A minibinder against 5-formyltetrahydrofolate cyclo-ligase

The binder covers a mostly helical surface of 5-formyltetrahydrofolate cyclo-ligase from Coriobacteriia. Leucine and phenylalanine side chains offer nonpolar contact there, among charged lysine, arginine and glutamate residues and an aspartate on a loop.

Target sequence: MSKEALRSSLRVRRSALSKEERARADLRIAGRLLELPEVVRADCVFTYLSFGSEVDTRFVITRCWEMGKRVCLPRCAAGYTLTWHAVEDLDHLVRSRFGMEEPAAGAPQAQPAGSVYSVALVPGLAFDRRGFRLGYGGGYYDRFLPAFSGVSIGLCRSDLLSDELPSLSEYDYPVDLVVTDNEAIRPAAPLVR

Starting binder, 63 residues: MSESLLMLILEFFKNKPYLTVEEKKNVFKRLHEDGVLSQKDYEKIMRLFEEYVKENGLTLEDQ

Predicted complex (target, then binder):
């Protein structure tokens, strides 16, 4: 099965979850995430701001600020790259041409390689138990993750978790942890090759 | 569960305009049935949510 056929199938599966089921799952994911030692001790959280039916990050962001953590949101930049910017609220974001909220281009930048005690919350359409994900096709996080010095955490509803995603290449980069509404997964051995 | 954490859970659901007041209450009930919310936490969050709804003059259509 091709990656595009798999994306189509998984988009249908994600849309089949009711809005109530998604909200319940997302709150359970947030609770598990916020209890992880890696998250508790992190000084800085690099996270997407959820859009559409993505796993919700707004609760996590607000809680991280209450815990005294710095929160960094991405902007999409040229070449399918991300720039990261510290924010202190969600009220001063701008809209991209795709309707997503992002920090202003002039917002203070943060460096992904700058802190041992950081985490990155990583979106995806689906994840597997090895930490690989199926993204939306742009490769933004496959370019970001090799340069990130902290702990990467995929957020995934359990209905979209598989044992092994097909059609992985050498350019697919796994996350360190996967958190679902039912469990936190710490892959025992990353896939090599 | 602390009062501030219960208020953050309520903020989570304030940002779900596509869920009605009744649908949000159903999620709290399901979390209680799953063992995620204790009976005391469930009762407390339901009371706080109902106060929020009343204080803001919300209807099912305003969610």
């Amino acid at each position: 099965m091709s990656k595009e056929a798999l994306r189509s199938s998984l988009r249908v599966r994600r849309s089949a979850l009711s809005k109530e089921e998604r909200a319940r799952a997302d709150l359970r994911i947030a609770g598990r995430l916020l209890e992880l030692p890696e998250v508790v001790r992190a000084d800085c959280v690099f996270t997407y701001l959820s859009f559409g039916s993505e796993v919700d990050t707004r609760f996590v962001i607000t809680r991280c600020w209450e815990m005294g953590k710095r929160v960094c949101l991405p902007r999409c930049a040229a070449g399918y790259t991300l720039t990261w910017h510290a924010v202190e609220d969600l009220d001063h974001l701008v809209r991209s041409r795709f309707g997503m909220e992002e920090p202003a281009a002039g917002a203070p930048q943060a460096q992904p390689a700058g802190s041992v005690y950081s985490v990155a919350l990583v979106p995806g359409l689906a994840f597997d138990r090895r930490g690989f994900r199926l993204g939306y096709g742009g490769g933004y996080y496959d370019r970001f993750l090799p340069a990130f010095s902290g702990v990467s955490i995929g957020l995934c509803r359990s209905d979209l978790l598989s044992d092994e995603l097909p059609s992985l290449s050498e350019y697919d980069y796994p996350v360190d942890l996967v958190v679902t509404d039912n469990e936190a997964i710490r892959p025992a051995a990353p896939l090599v090759r | 569960m602390s009062e501030s954490l219960l208020m953050l859970i309520l903020e989570f659901f304030k940002n779900k305009p596509y869920l009605t007041v009744e649908e949000k209450k159903n999620v709290f009930k399901r979390l209680h049935e799953d063992g995620v919310l204790s009976q005391k936490d469930y009762e407390k969050i339901m009371r706080l949510f109902e106060e929020y709804v009343k204080e803001n003059g919300l209807t099912l259509e305003d969610q």

In the starting design, the binder's first helix lies against target Leu27 and Phe59. The loop that follows reaches target Lys19, Glu20 and Asp56, and the second helix runs past target Glu20, Arg24 and Arg28. All structures and binding effects described here are computed, and none is measured. Each candidate is made by editing the best design so far, called the template, and is compared with it.

1. The binder with F12M is predicted to be a weaker hit than the template. Binder Phe12, in the first helix, rests against target Ala23, Leu27, Asp56 and Phe59. With methionine there, the binder has no reliably modelled position on the target. A flexible chain probably replaces the broad face of the ring poorly, and the edit is dropped.

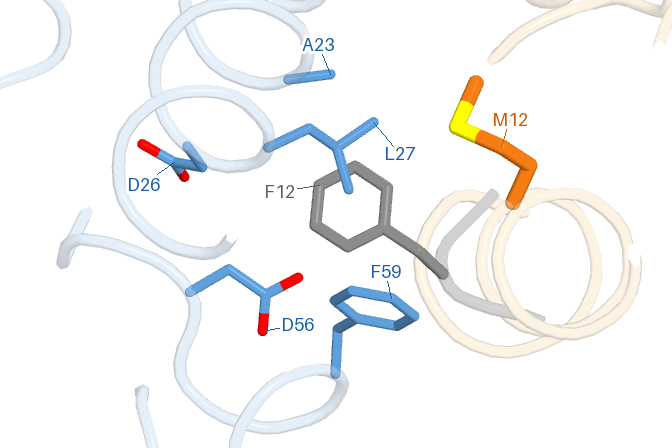
F12M beside target Ala23, Leu27, Asp56 and Phe59, with the old side chain in gray, the new one in orange and target residues in blue. Dashes in these pictures mark polar contacts in a single prediction; the text follows the consensus of the predictions, so the two can differ.

2. With R30H, the modelled complex seems more loosely bound. Binder Arg30, in the second helix, lies against target Arg24 despite their shared positive charge. Histidine might be expected to ease the repulsion, but this candidate yields no dependable structure of the complex, so contacts cannot explain the loss. Arginine stays.

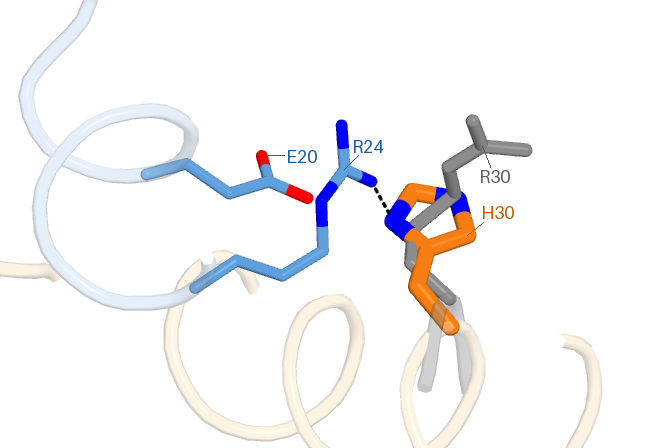
R30H with target Glu20 and Arg24.

3. In the F13Y variant, the predicted bond with the target is weaker than in the template. Binder Phe13, in the first helix, touches target Leu27, whereas the tyrosine variant cannot be placed with confidence. Tyrosine keeps the bulk of the ring and adds a hydroxyl, which may be unwelcome beside a nonpolar partner. The template is unchanged.

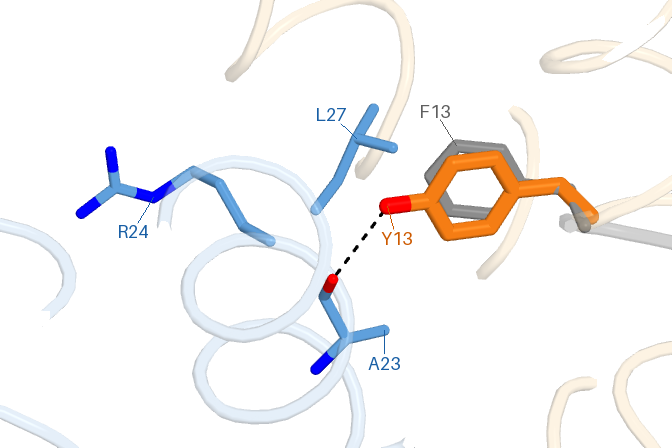
F13Y near target Ala23, Arg24 and Leu27.

4. With L31Y present, the binder's hold on the target is expected to loosen. Binder Leu31, in the second helix, leans on target Arg28, and after the edit the docking becomes uncertain. One possible reason is that a long, rigid tyrosine does not fit the space that leucine occupies. Leucine is retained.

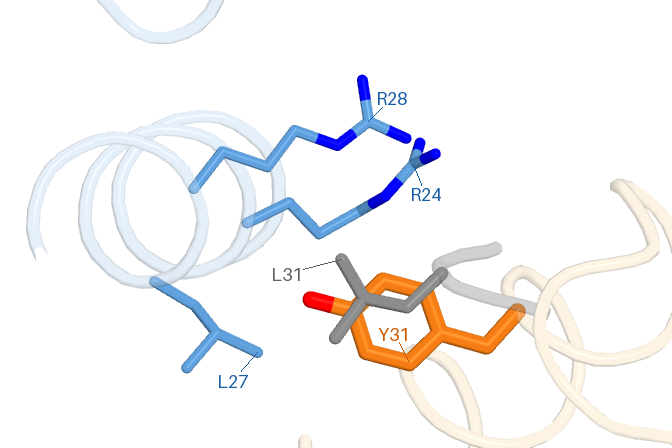
L31Y with target Arg24, Leu27 and Arg28.

5. The binder with F13V is a stronger predicted hit than the template. Valine only grazes target Leu27, on which the phenylalanine rested, but contacts shift elsewhere. Binder Ser4 gains a hydrogen bond to target Arg63, binder Leu31 meets target Leu27, and binder Asp34 settles against target Arg28. In exchange, binder Leu8, Ile9 and Phe12 lose touch with target Glu66, Leu27 and Ala23, respectively. Taken with the tyrosine result, this suggests that a smaller side chain at position 13 lets the helices seat better. The candidate becomes the template.

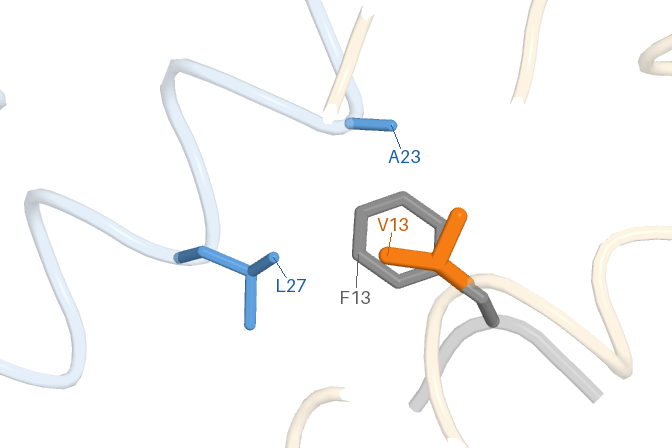
F13V beside target Ala23 and Leu27.

6. With L8S, the computed complex seems far more tightly bound. Binder Leu8, in the first helix, contacts target Phe59, Thr62 and Arg63. Serine keeps the Phe59 contact and forms a hydrogen bond to Arg63, while binder Leu5 now also lies against that arginine. A small hydroxyl-bearing side chain plausibly suits this boundary between nonpolar and charged surface, giving the arginine both room and a partner. L8S is carried forward with F13V.

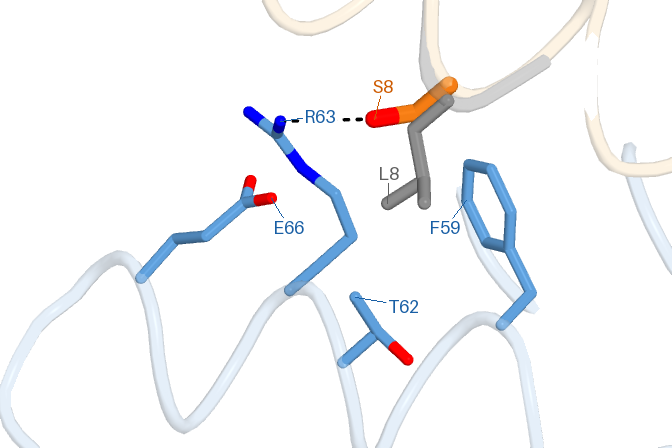
L8S among target Phe59, Thr62, Arg63 and Glu66.

7. When F12M is made on this newer template, the predicted bond with the target is far weaker. Binder Phe12 here spans target Leu27, Asp56 and Phe59, and methionine again leaves the binding arrangement unresolved. The edits at positions 8 and 13 apparently do not make the ring dispensable, and phenylalanine stays.

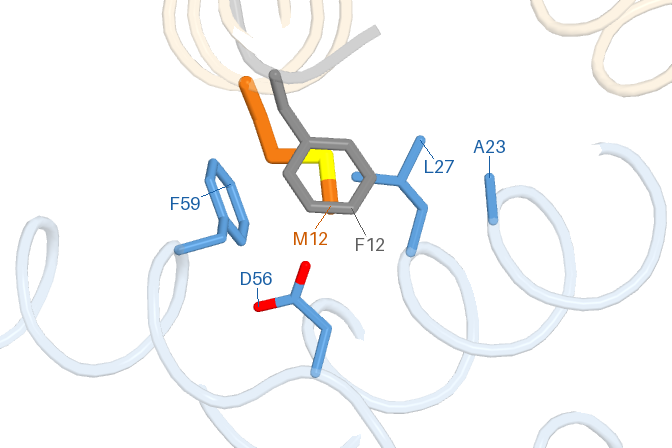
F12M with target Ala23, Leu27, Asp56 and Phe59.

8. Once I9F is present, the binder's hold is predicted to loosen. Binder Ile9, in the first helix, touches target Phe59, and phenylalanine reaches both Phe59 and target Leu27. The wider contact does not account for the decline, although a ring might fit with some strain. Touching more of the target does not guarantee a better design, and the edit is set aside.

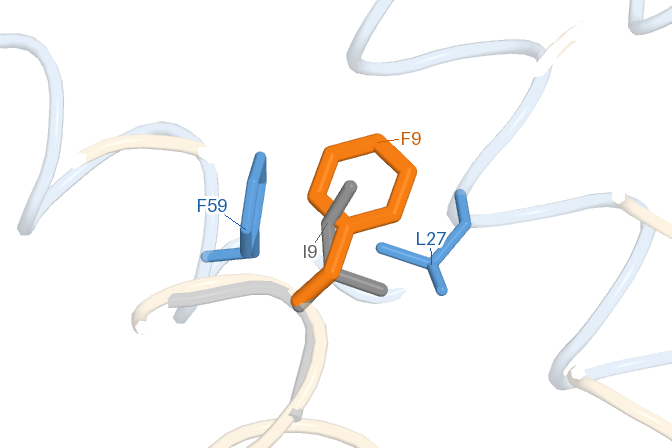
I9F beside target Leu27 and Phe59.

9. The binder with F12P is predicted to be a far weaker hit than the template. The ring that covers target Leu27, Asp56 and Phe59 is gone, and no trustworthy complex emerges. As with methionine, lost aromatic packing is a likely cause. Proline also lacks the backbone amide hydrogen that a helix uses, so it may distort the first helix. Binder Phe12 remains.

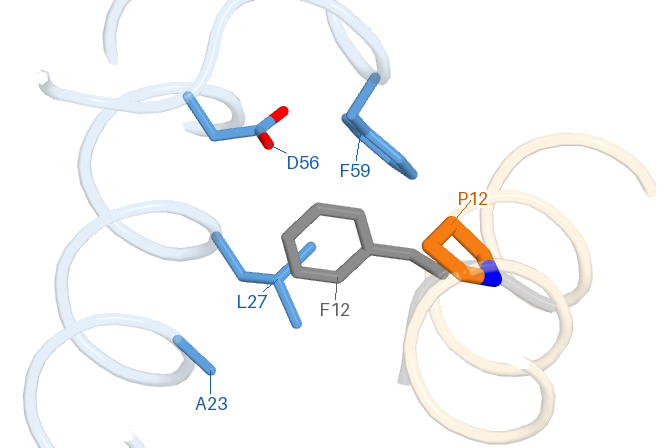
F12P, laid onto the earlier design's pose, with target Ala23, Leu27, Asp56 and Phe59.

10. With V27I, the modelled complex seems far more loosely bound. Binder Val27, in the second helix, sits against target Glu20. Isoleucine does the same, and binder Ser4 even gains a hydrogen bond to target Glu66. These contacts leave the large loss unexplained, though space for the extra carbon may be limited. The template keeps valine.

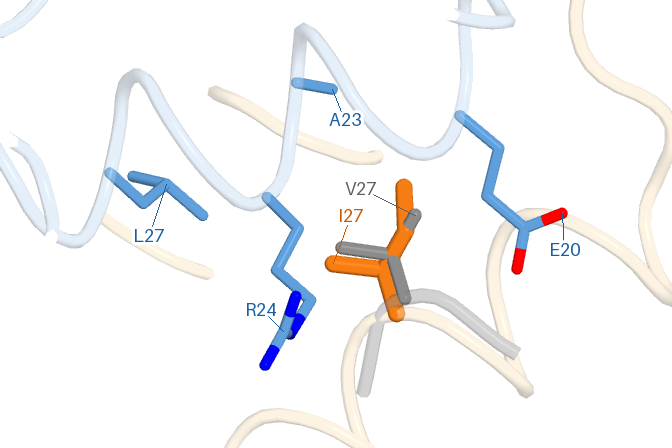
V27I near target Glu20, Ala23, Arg24 and Leu27.

11. In the R30H variant of the current template, the computed bond with the target is far weaker. Histidine still lies against target Arg24, without the like-charge pairing of binder Arg30, but binder Asn26 loses a hydrogen bond to target Glu20. That loss may contribute, and any relief of repulsion fails to show as a benefit. The edit is not kept.

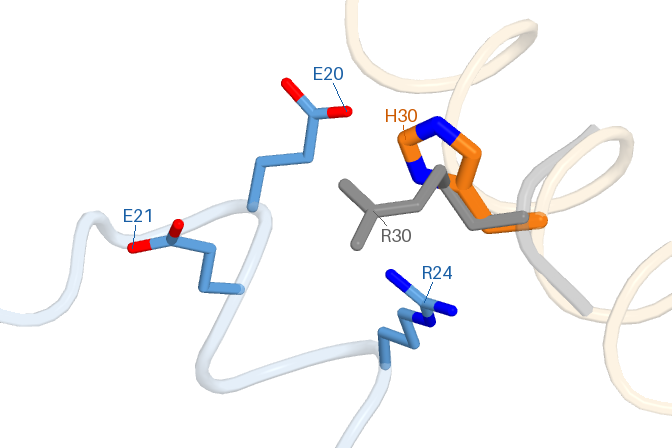
R30H with target Glu20, Glu21 and Arg24.

12. With R30K in place, the binder's hold is expected to loosen greatly. Lysine preserves both the positive charge and the packing against target Arg24, although the two charges no longer sit close together. The contacts offer no clear reason for the result. Positive charge alone seems unable to reproduce what binder Arg30 does in this template, and arginine is retained.

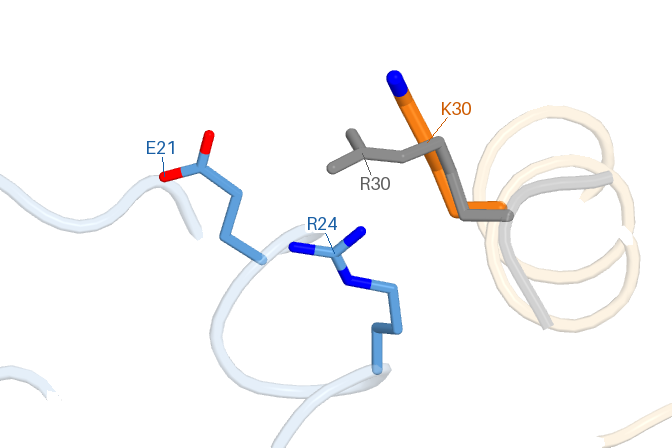
R30K beside target Glu21 and Arg24.

13. The binder with L19E is a far weaker predicted hit than the template. Binder Leu19, in the loop between the first two helices, nestles against target Lys19 and Glu20. The glutamate variant finds no well-defined placement. It probably gives up nonpolar contact with the carbon stems of those side chains while bringing negative charge near target Glu20. Leucine stays.

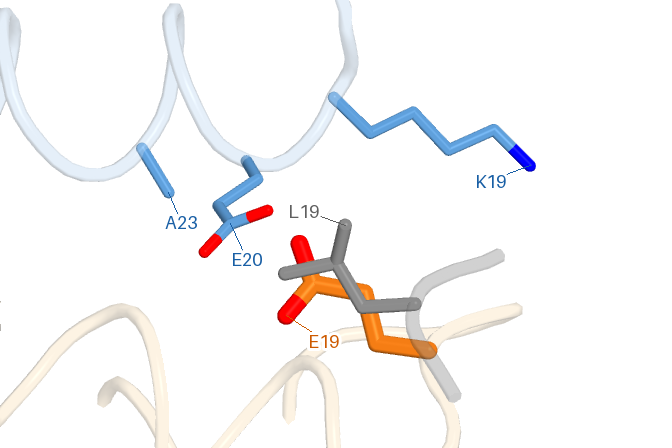
L19E with target Lys19, Glu20 and Ala23.

14. With E23I, the predicted complex seems far more loosely bound. Binder Glu23, in the second helix, is close to the similarly charged target Glu20, yet replacing it leaves the binder's position in doubt. That contact does not explain the outcome. Glutamate may help the binder's own fold or suit the polar surroundings, and it remains in the template.

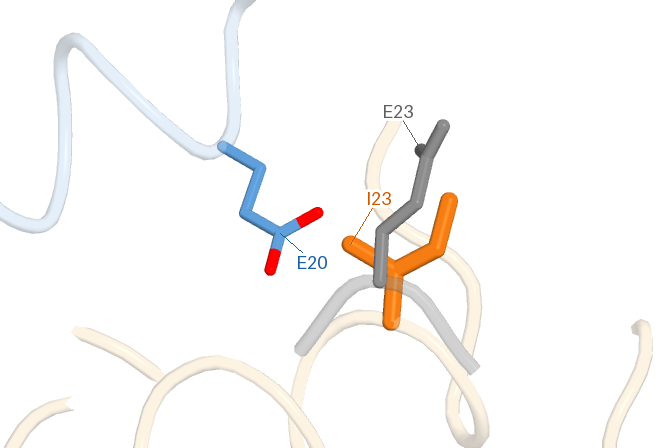
E23I beside target Glu20.

15. In the L5Y variant, the modelled bond with the target is far stronger than in the template. Binder Leu5, early in the first helix, contacts target Phe59 and Arg63. Tyrosine keeps both and extends to target Leu34, while binder Ile9 regains contact with target Leu27. The larger ring likely covers more of the nonpolar surface, and aromatic faces generally pair well with both phenylalanine and arginine. L5Y joins L8S+F13V in the template.

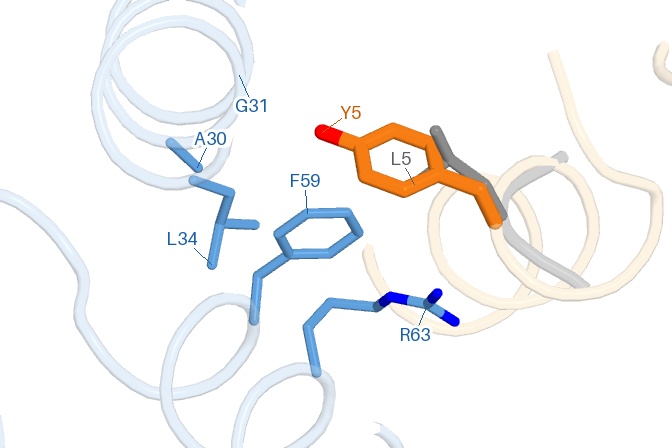
L5Y among target Ala30, Gly31, Leu34, Phe59 and Arg63.

16. With R30G present, the binder's grip is predicted to stay about the same. The side-chain packing and like-charge pairing with target Arg24 give way to a backbone hydrogen bond with that residue, and binder Ile9 loses target Leu27. The new bond, which neither histidine nor lysine shows, may offset the losses. Those edits were made before L5Y, however, so this template may simply be more tolerant. The edit is not carried forward.

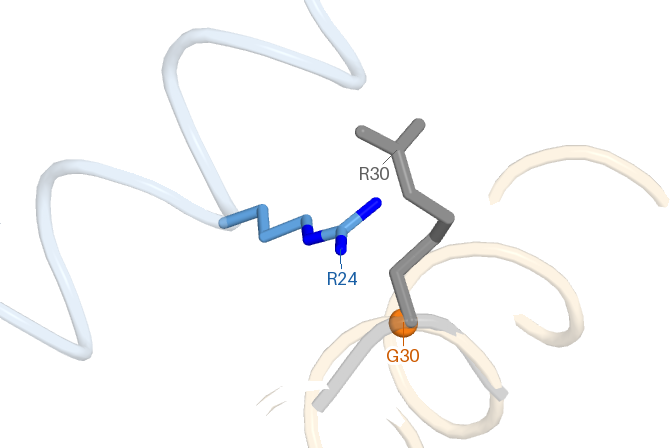
R30G beside target Arg24.

17. The binder with E22K is predicted to be a hit comparable to the template. Binder position 22, in the second helix, makes no persistent contact with the target as either glutamate or lysine. This probably explains why reversing its charge matters so little. The template stands.

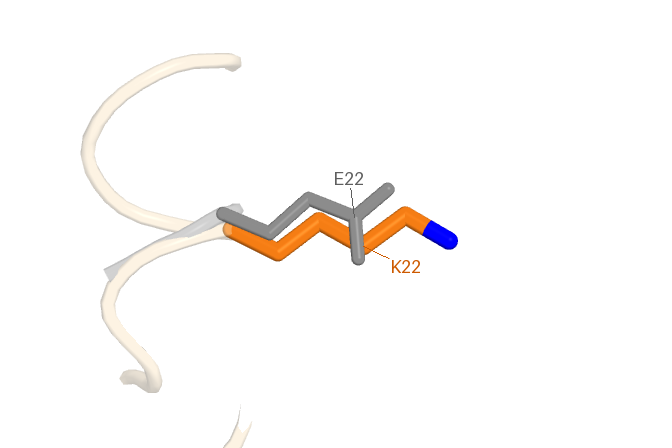
E22K, with no target residue close enough to be drawn.

18. With N26H, the computed complex seems about as tightly bound as before. Binder Asn26, in the second helix, rests against target Glu20, and histidine keeps that contact while adding a hydrogen bond. Such bonds compete with water, which may be why this one brings no clear gain. Asparagine is kept.

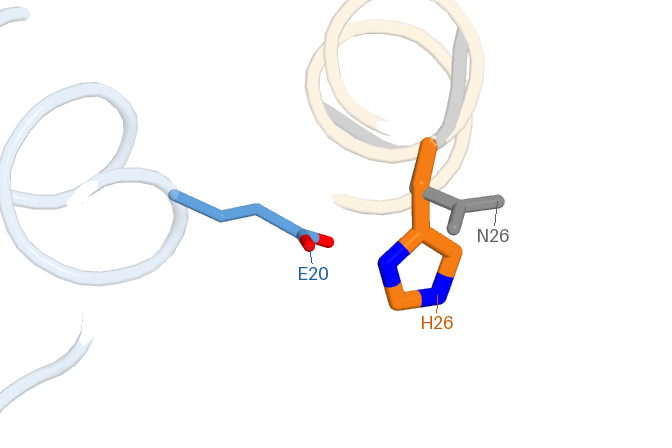
N26H beside target Glu20.

The best design overall is candidate 15, which carries L5Y+L8S+F13V. It is predicted to bind far better than the starting design, and its interface is modelled with confidence.

Final sequence: MSESYLMSILEFVKNKPYLTVEEKKNVFKRLHEDGVLSQKDYEKIMRLFEEYVKENGLTLEDQ

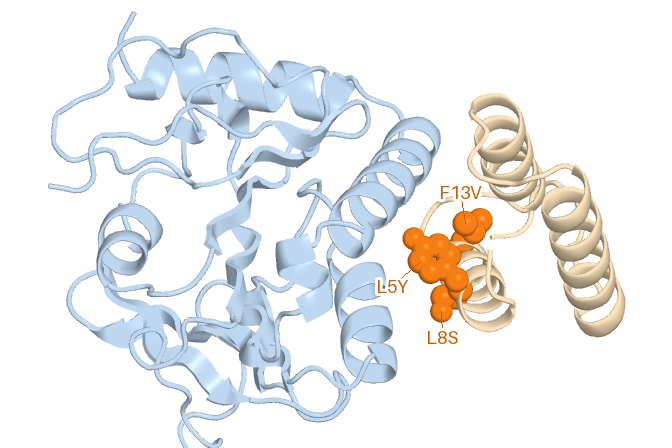
The whole final complex, with the target in pale blue, the binder in pale orange and the side chains of L5Y+L8S+F13V as orange spheres.

On this target, the predictions favor a first helix that places large and small side chains selectively. Binder Tyr5 covers target Leu34, Phe59 and Arg63, binder Phe12 spans target Leu27, Asp56 and Phe59, and the aliphatic Ile9 packs between these two rings. Small polar residues suit the charged edge, where binder Ser4 and Ser8 hydrogen-bond to target Arg63. At binder position 13, compact valine is preferred to either aromatic residue examined.

Along the loop and second helix, the predictions favor keeping binder Leu19, Val27 and Leu31 as aliphatic contacts and Glu23 as a charged residue. The final model also has salt bridges from binder Lys16 to target Asp56 and from binder Asp34 to target Arg24 and Arg28, though no edit tests them. Binder positions 22 and 26 tolerate the replacements tried, and position 30 accepts arginine or, in the final background, glycine.

The predictions argue against methionine or proline at binder position 12, the aromatic rings tried at 9, 13 and 31, glutamate at 19, isoleucine at 23 or 27, and histidine or lysine at 30. They also caution against assuming that an added contact or the removal of a like-charge pair will improve the interface as a whole.